A methionine on one of the target's helices is the most distinctive residue of this site, a flexible, oily side chain among alanines, lysines and arginines. The target is a phage Holliday junction resolvase from Brachybacterium, possibly just one domain of it, and the binder is a 66-residue minibinder with two helices. All structures and binding outcomes here are computed predictions, and none has been measured.

Target sequence: MQELVIRLGKPEWYSLNDRIHHYKRARIAKAVRGKAAMLARAHLAPVTGPCTVTAHIAYPRNGRADPHNAAVVKHILDGLTDAGIWADDDSTHIPAVAYRRDPATGTTGLWQVRLTITPTT

Starting binder: NNEDEDDDEDDKEIIALFAKDFLEVVREQLKKLEEADSEAEYKKALKIFKEVIKSFKKLLKLFPDD

This is the structural model for those sequences.
Amino acid sequence: MQELVIRLGKPEWYSLNDRIHHYKRARIAKAVRGKAAMLARAHLAPVTGPCTVTAHIAYPRNGRADPHNAAVVKHILDGLTDAGIWADDDSTHIPAVAYRRDPATGTTGLWQVRLTITPTT
Amino acid sequence: NNEDEDDDEDDKEIIALFAKDFLEVVREQLKKLEEADSEAEYKKALKIFKEVIKSFKKLLKLFPDD
Repeated sequence: MQELVIRLGKPEWYSLNDRIHHYKRARIAKAVRGKAAMLARAHLAPVTGPCTVTAHIAYPRNGRADPHNAAVVKHILDGLTDAGIWADDDSTHIPAVAYRRDPATGTTGLWQVRLTITPTT
Repeated sequence: NNEDEDDDEDDKEIIALFAKDFLEVVREQLKKLEEADSEAEYKKALKIFKEVIKSFKKLLKLFPDD
């Protein structure tokens, strides 16, 4: 099992429930994808074969937000693909992505995504 | 127009947040370069260092200076 922790500030975060302009969403997507790729290149080793990914979402405060609405997780996974962590990001390599909630960061404007990556072999 | 000004401030913060993570990774890789005991360790740390620099340069191209 490998783990990657990614910290995101307010302008880097959005939920599927948020109404944001497509232009702004695209900029956030590229920035988060780039940060994830950089951190993955520095901290992760490539995974051979299929793996289970769990995204643990820490919000700034405890609340009732549903972690599966954390839209930026897609961009983080794209970044790991860019970094070569897996050969392809399709369902044969990542059959499932699970979402869980971590305890709050306790810091206004700070989110954290903790990915756990577990080979299924 | 007001949305454009908000986007400019958001962009500045995105760059600053990325730069903070970038600098942390750079410090880690420089330490690994200093501590490398073999050619293989040195080359691995240098490769990561170069890739991380390329990632930051790519981010900056998303936010032109005009």

That methionine is the target's Met38. In the starting model, the binder's Phe18 and Phe22, from the first helix, meet it along with Val52 and Ser55, from the second. Farther along, the binder's Asp10, Glu13, Ile14 and Leu17 gather around the target's Pro11. Acidic binder residues pair with the target's Arg7, Lys24, Arg27 and Lys35. Each candidate is made from the best design so far, called the parent, and is compared with it.

## Candidate 1: S55E

With S55E, the binder is predicted to bind more tightly than the parent. Ser55, on the binder's second helix, lies against the target's Met38 and hydrogen-bonds to its Arg41. Glutamate gives up that hydrogen bond but keeps the Met38 contact and reaches the target's Ala37. Nearby, the binder's Glu51 gains a salt bridge to Arg41, while its Glu24 loses one to the target's Arg7.

A longer side chain that covers more surface and brings negative charge near an arginine plausibly suits this spot. S55E is carried forward.

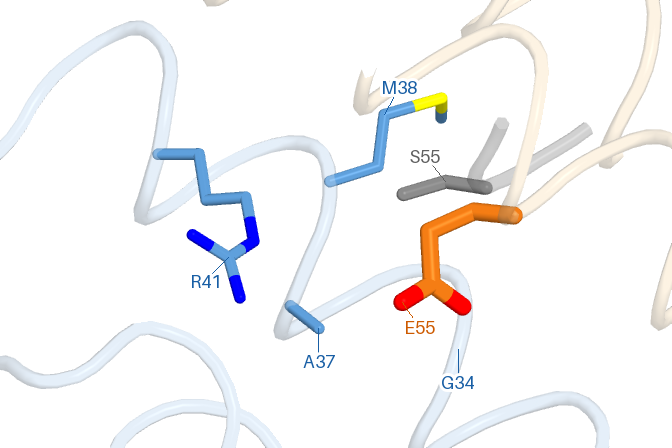
S55E, with the old side chain in gray, the new one in orange, and the target's Gly34, Ala37, Met38 and Arg41 in blue. Throughout, dashed lines are the polar contacts of just the one model drawn; the discussion ignores those that don't recur across predictions.

## Candidate 2: D11S

If D11S is made, predicted binding is comparable to the parent's. Asp11, on the binder's first helix, forms a salt bridge with the target's Arg27, and serine replaces it with a hydrogen bond to the same residue. A neutral polar partner seems to be enough here, perhaps because water weakens exposed charge pairs. The parent keeps Asp11.

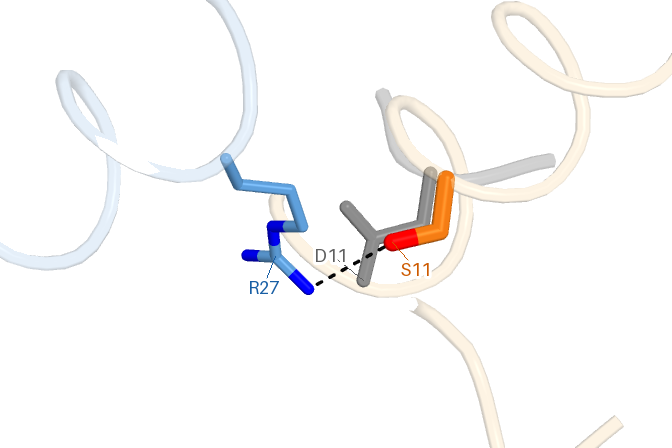
D11S beside the target's Arg27.

## Candidate 3: F18I/F22Y

Under F18I/F22Y, the modelled affinity falls. Phe18, on the binder's first helix, spreads across the target's Gly34, Lys35 and Met38, whereas isoleucine reaches only Lys35. Tyr22 touches Met38 just as Phe22 does. The binder's Leu59 and Phe63 pick up contacts with the target's Gly34 and Ala31, respectively, and its Glu51 loses the salt bridge to Arg41.

Glycine leaves an open patch on a helix that a flat ring can cover, so losing Phe18 is a reasonable suspect. The added hydroxyl at position 22 could also contribute, since neither substitution is tested alone. Both are dropped.

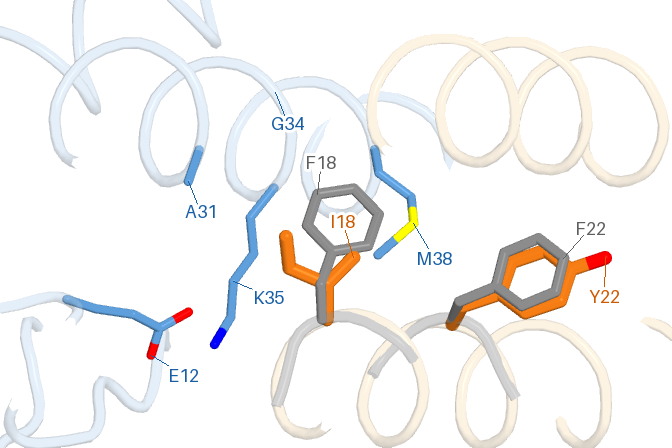
F18I/F22Y with the target's Glu12, Ala31, Gly34, Lys35 and Met38.

## Candidate 4: E13M

On this prediction, E13M makes binding no different. Glutamate and methionine at this first-helix position both rest against the target's Pro11, and the binder's Glu24 regains its salt bridge to the target's Arg7. The proline contact apparently needs only some carbon from the side chain, which either residue supplies. The parent stays as it is.

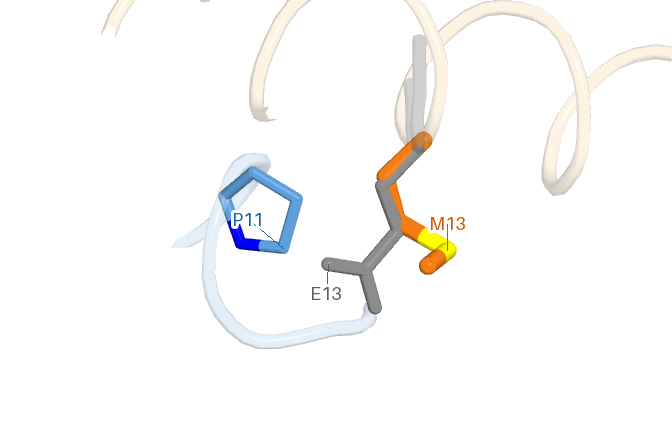
E13M next to the target's Pro11.

## Candidate 5: E3D

The E3D mutant is expected to preserve binding. Glu3, near the start of the binder's first helix, hydrogen-bonds to the target's His21. Aspartate is one carbon shorter and makes no lasting contact with the target. This suggests that the hydrogen bond, out at the edge of the interface, contributes little. The substitution is not kept.

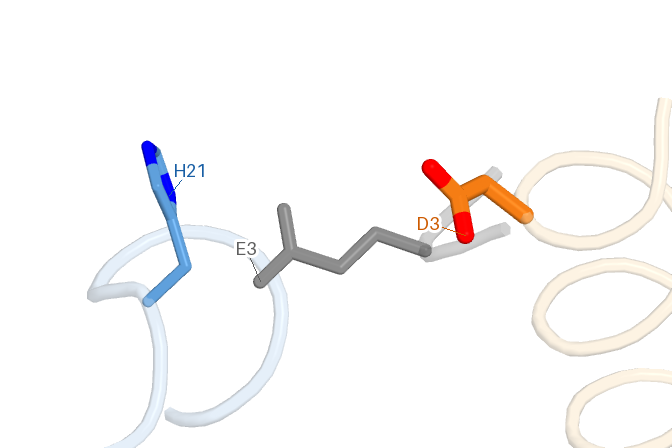
E3D and the target's His21.

## Candidate 6: D10P/E51I

D10P/E51I makes the binder a weaker partner in the prediction. Asp10, on its first helix, sits against the target's Pro11 and forms a salt bridge with Lys24, while proline only grazes those residues. On the second helix, Ile51 still touches the target's Arg41 but cannot pair with its charge as Glu51 does. The binder's Lys47 also ends up near Arg41, putting like charges together.

Removing acids from a basic surface is a likely cost, and proline, which lacks a backbone amide hydrogen, may disturb the helix too. The blame cannot be divided between the substitutions, and neither is kept.

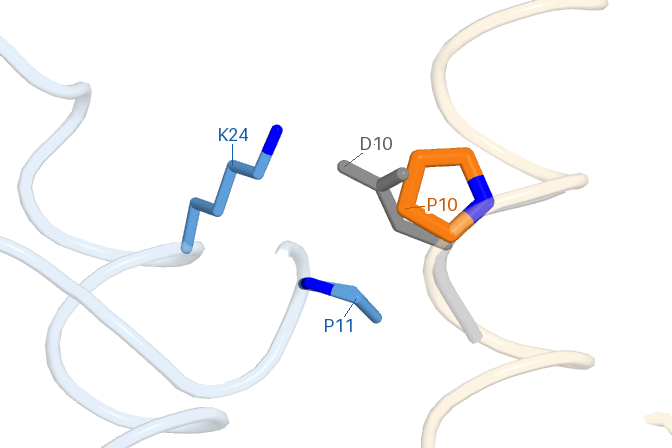
D10P with the target's Pro11 and Lys24.

## Candidate 7: I14F/V25I

With I14F/V25I, the binder is predicted to bind far more loosely than the parent. Both positions lie on its first helix. Ile14 touches only the target's Pro11, while phenylalanine also reaches Glu12, Ile28 and Ala31. Val25 touches the target's Ala42, and isoleucine adds Met38 and Leu39.

More contact does not necessarily mean a better fit. The larger side chains may crowd surfaces that already sit close together, although the contacts alone do not explain the drop or show which substitution causes it. The parent is retained.

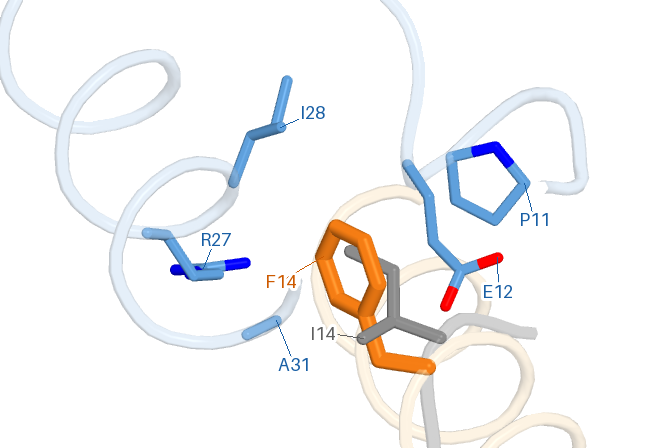
I14F among the target's Pro11, Glu12, Arg27, Ile28 and Ala31.

## Candidate 8: D37K/D66N

If D37K/D66N is made, binding is predicted to improve. Position 37 lies in the loop between the binder's helices, and position 66 ends the chain. Neither has a persistent contact with the target before or after, and the only change noted at the interface is the loss of the salt bridge from the binder's Glu51 to the target's Arg41.

The contacts do not account for this gain. The substitutions make a very acidic binder less negative, which might help its own fold, but that is conjecture. They are carried forward together.

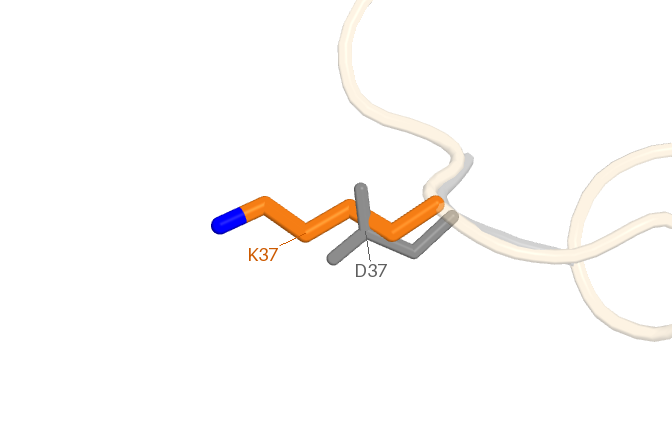
D37K, with no target residue close enough to be drawn.

## Candidate 9: I14Y

Under I14Y, the computed affinity moves downward. Where the binder's Ile14 touches only the target's Pro11, tyrosine also reaches Glu12, Ile28 and Ala31 and hydrogen-bonds to the Pro11 backbone. Meanwhile, the binder's Asp10 loses its contact with Pro11.

This time the substitution stands alone, so the loss belongs to position 14. Together with the earlier phenylalanine candidate, it suggests that an aromatic ring is too bulky here, even with an added hydrogen bond. Ile14 stays.

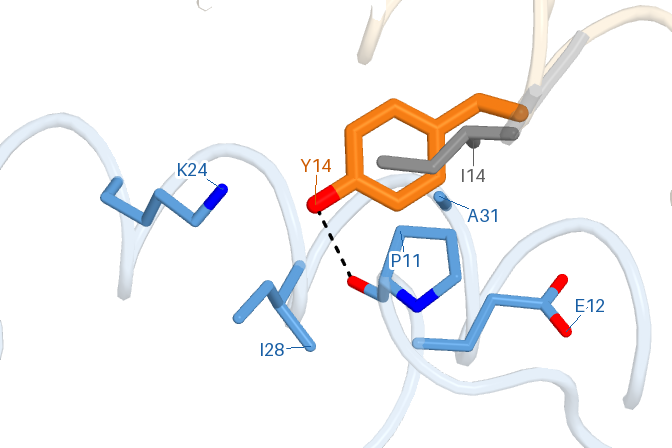
I14Y among the target's Pro11, Glu12, Lys24, Ile28 and Ala31.

## Candidate 10: D10T/F22S

On this prediction, D10T/F22S makes binding much weaker. On the binder's first helix, Thr10 keeps the contact with the target's Pro11 but loses the salt bridge to Lys24. Ser22 still touches the target's Met38, though with far less side chain than phenylalanine offers. The binder's Val25 comes away from the target's Ala42 and its Glu55 from Ala37, while its Glu51 regains the salt bridge to Arg41.

Removing a large ring beside Met38 may loosen the surrounding packing. However, both candidates that replace Asp10 fare worse, so the missing charge could matter as well. Neither substitution is kept.

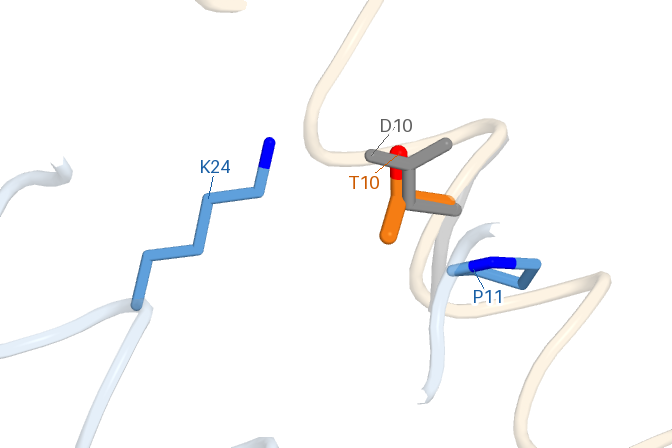
D10T with the target's Pro11 and Lys24.

## Candidate 11: L17I/D21E

The L17I/D21E mutant shows diminished binding in the model. On the binder's first helix, Ile17 touches the target's Pro11 and Glu12, as leucine does. Asp21 lies against the target's Lys35 and forms a salt bridge with it, whereas the longer glutamate keeps the contact but pairs with Arg7 instead. The binder's Val25 also loses touch with the target's Ala42.

Even conservative substitutions alter shape. Isoleucine branches closer to the backbone and glutamate places its charge farther out, and either might upset a close fit. The parent is unchanged.

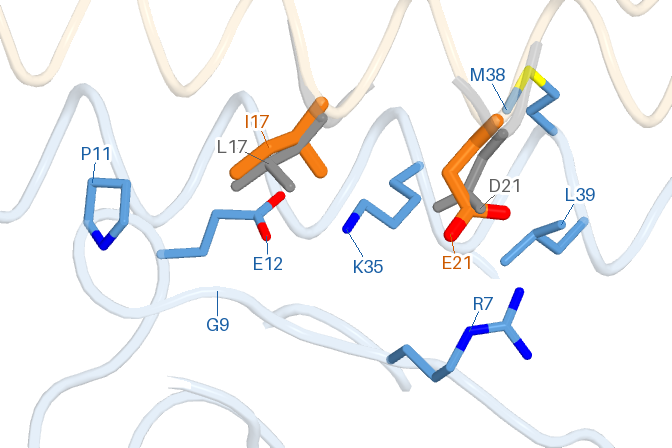
L17I/D21E with the target's Arg7, Gly9, Pro11, Glu12, Lys35, Met38 and Leu39.

## Candidate 12: V52S

V52S makes the binder a stronger partner in the prediction. Valine and serine at this second-helix position both touch the target's Met38. With serine in place, the binder's Val25 also reaches Met38, while its Glu55 loses contact with the target's Ala37.

A polar residue is an unexpected improvement beside methionine, so size may matter more than polarity here. The smaller side chain could give Met38 room to settle toward Val25. V52S joins the parent.

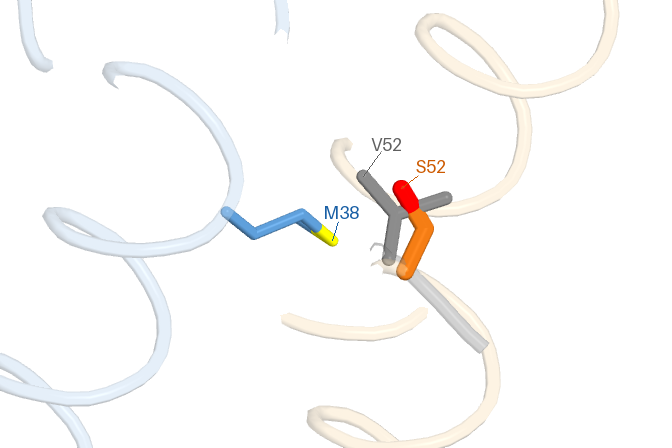
V52S against the target's Met38.

## Candidate 13: P64K

With P64K, predicted binding is on par with the parent's. Position 64 is in the binder's tail, where neither proline nor lysine holds a contact with the target. Added flexibility and positive charge seem to matter little there, and Pro64 remains.

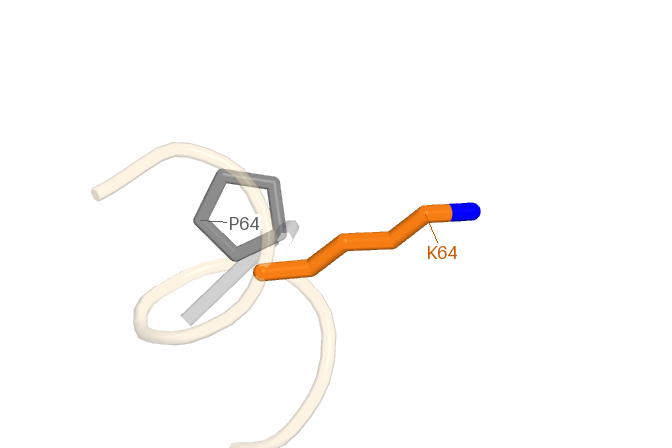
P64K, with no target residue near enough to appear.

## Candidate 14: E13I/I53T

If E13I/I53T is made, binding is expected to be comparable. Ile13, on the binder's first helix, touches the target's Pro11 as glutamate does, though the binder's Leu17 loses its own contact with that proline. Position 53, on the second helix, stays clear of the target with either residue. Both substitutions appear tolerated, unless their effects cancel, and neither is adopted.

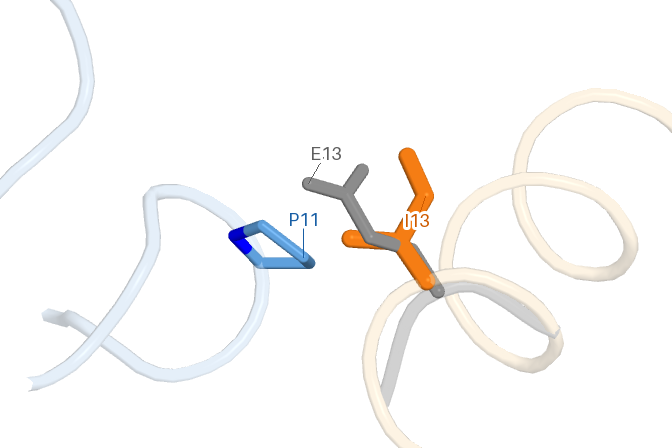
E13I beside the target's Pro11.

## Candidate 15: D11N/L59R

Under D11N/L59R, the predicted affinity drops. The binder's Asn11 hydrogen-bonds to the target's Arg27 in place of the salt bridge, and its Asp7 picks up a salt bridge to that arginine. On the second helix, Leu59 rests on the target's Ala31, but arginine only brushes Lys30 and Ala31. The binder's Leu62 also loses its contact with Lys30.

Since serine is tolerated at position 11, L59R is the likelier cause, though it is not tested alone. It trades hydrophobic packing for a positive charge near a target lysine. Both substitutions are dropped.

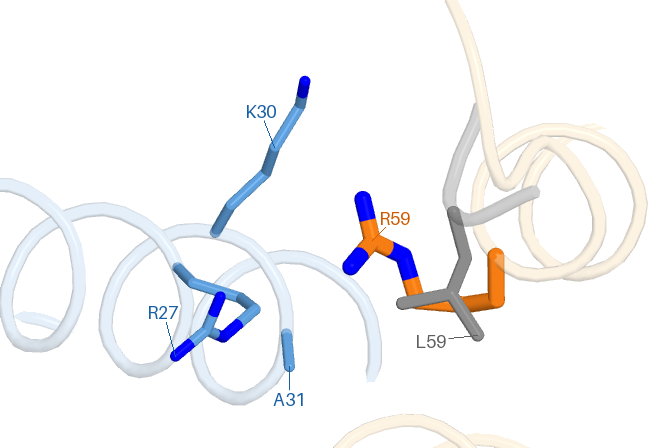
L59R near the target's Arg27, Lys30 and Ala31.

## Candidate 16: E13I

On this prediction, E13I alone leaves binding about the same. The binder's Ile13 again touches the target's Pro11, and its Leu17 again loses that contact. Glutamate, methionine and isoleucine thus perform similarly, suggesting little to gain from making this position more hydrophobic. The parent keeps Glu13.

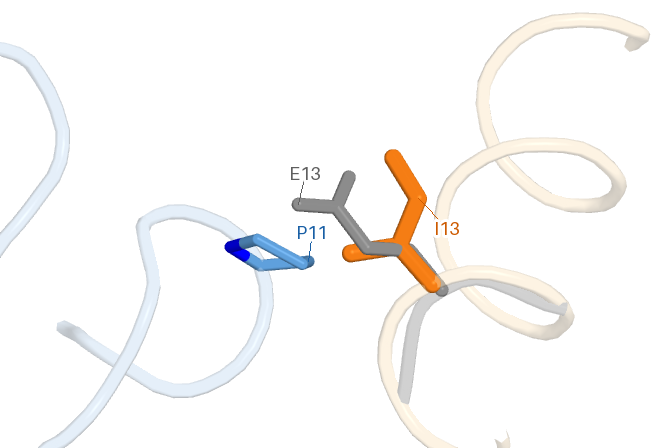
E13I and the target's Pro11.

## The best design

The best design carries D37K/V52S/S55E/D66N. It is predicted to bind far better than the starting binder, and its interface is modelled with confidence. In this model, the binder's Glu55 forms a salt bridge with the target's Arg41, and its Asp7 joins Asp10 in pairing with the target's Lys24.

Final binder: NNEDEDDDEDDKEIIALFAKDFLEVVREQLKKLEEAKSEAEYKKALKIFKESIKEFKKLLKLFPDN

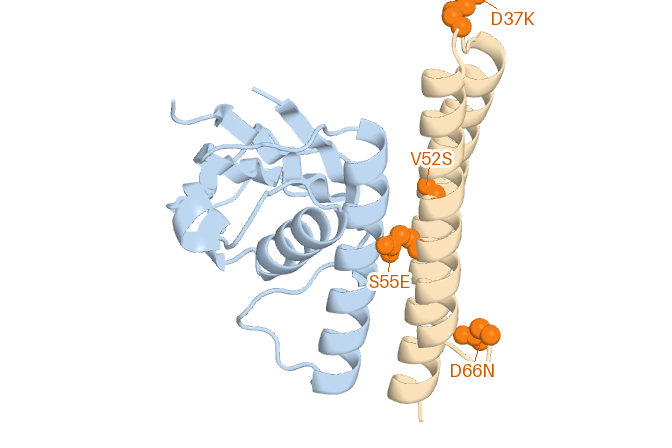
The final complex, with the target in pale blue, the binder in pale orange, and side chains that differ from the start as orange spheres.

## What this target wants

The predictions favor a close but uncrowded fit around the target's Met38. The binder supplies it with phenylalanines at 18 and 22, valine at 25, a small serine at 52, and a glutamate at 55 that can also reach the target's Arg41. Near the target's Pro11, they favor isoleucine over an aromatic ring at binder position 14. They also support keeping Leu17 there, Leu59 against the target's Ala31, and Asp10 and Asp21 opposite the target's Lys24 and Lys35. The evidence for these, and for Phe18, Phe22 and Val25, comes from paired substitutions and is less certain.

Binder positions 3, 11, 13 and 64 tolerate the single substitutions tried, and D37K/D66N is favored for reasons the contacts do not reveal. The predictions argue against extra bulk at 14, and more tentatively against shrinking the phenylalanines, removing the acid that faces Lys24, or placing a positive charge beside the target's Lys30.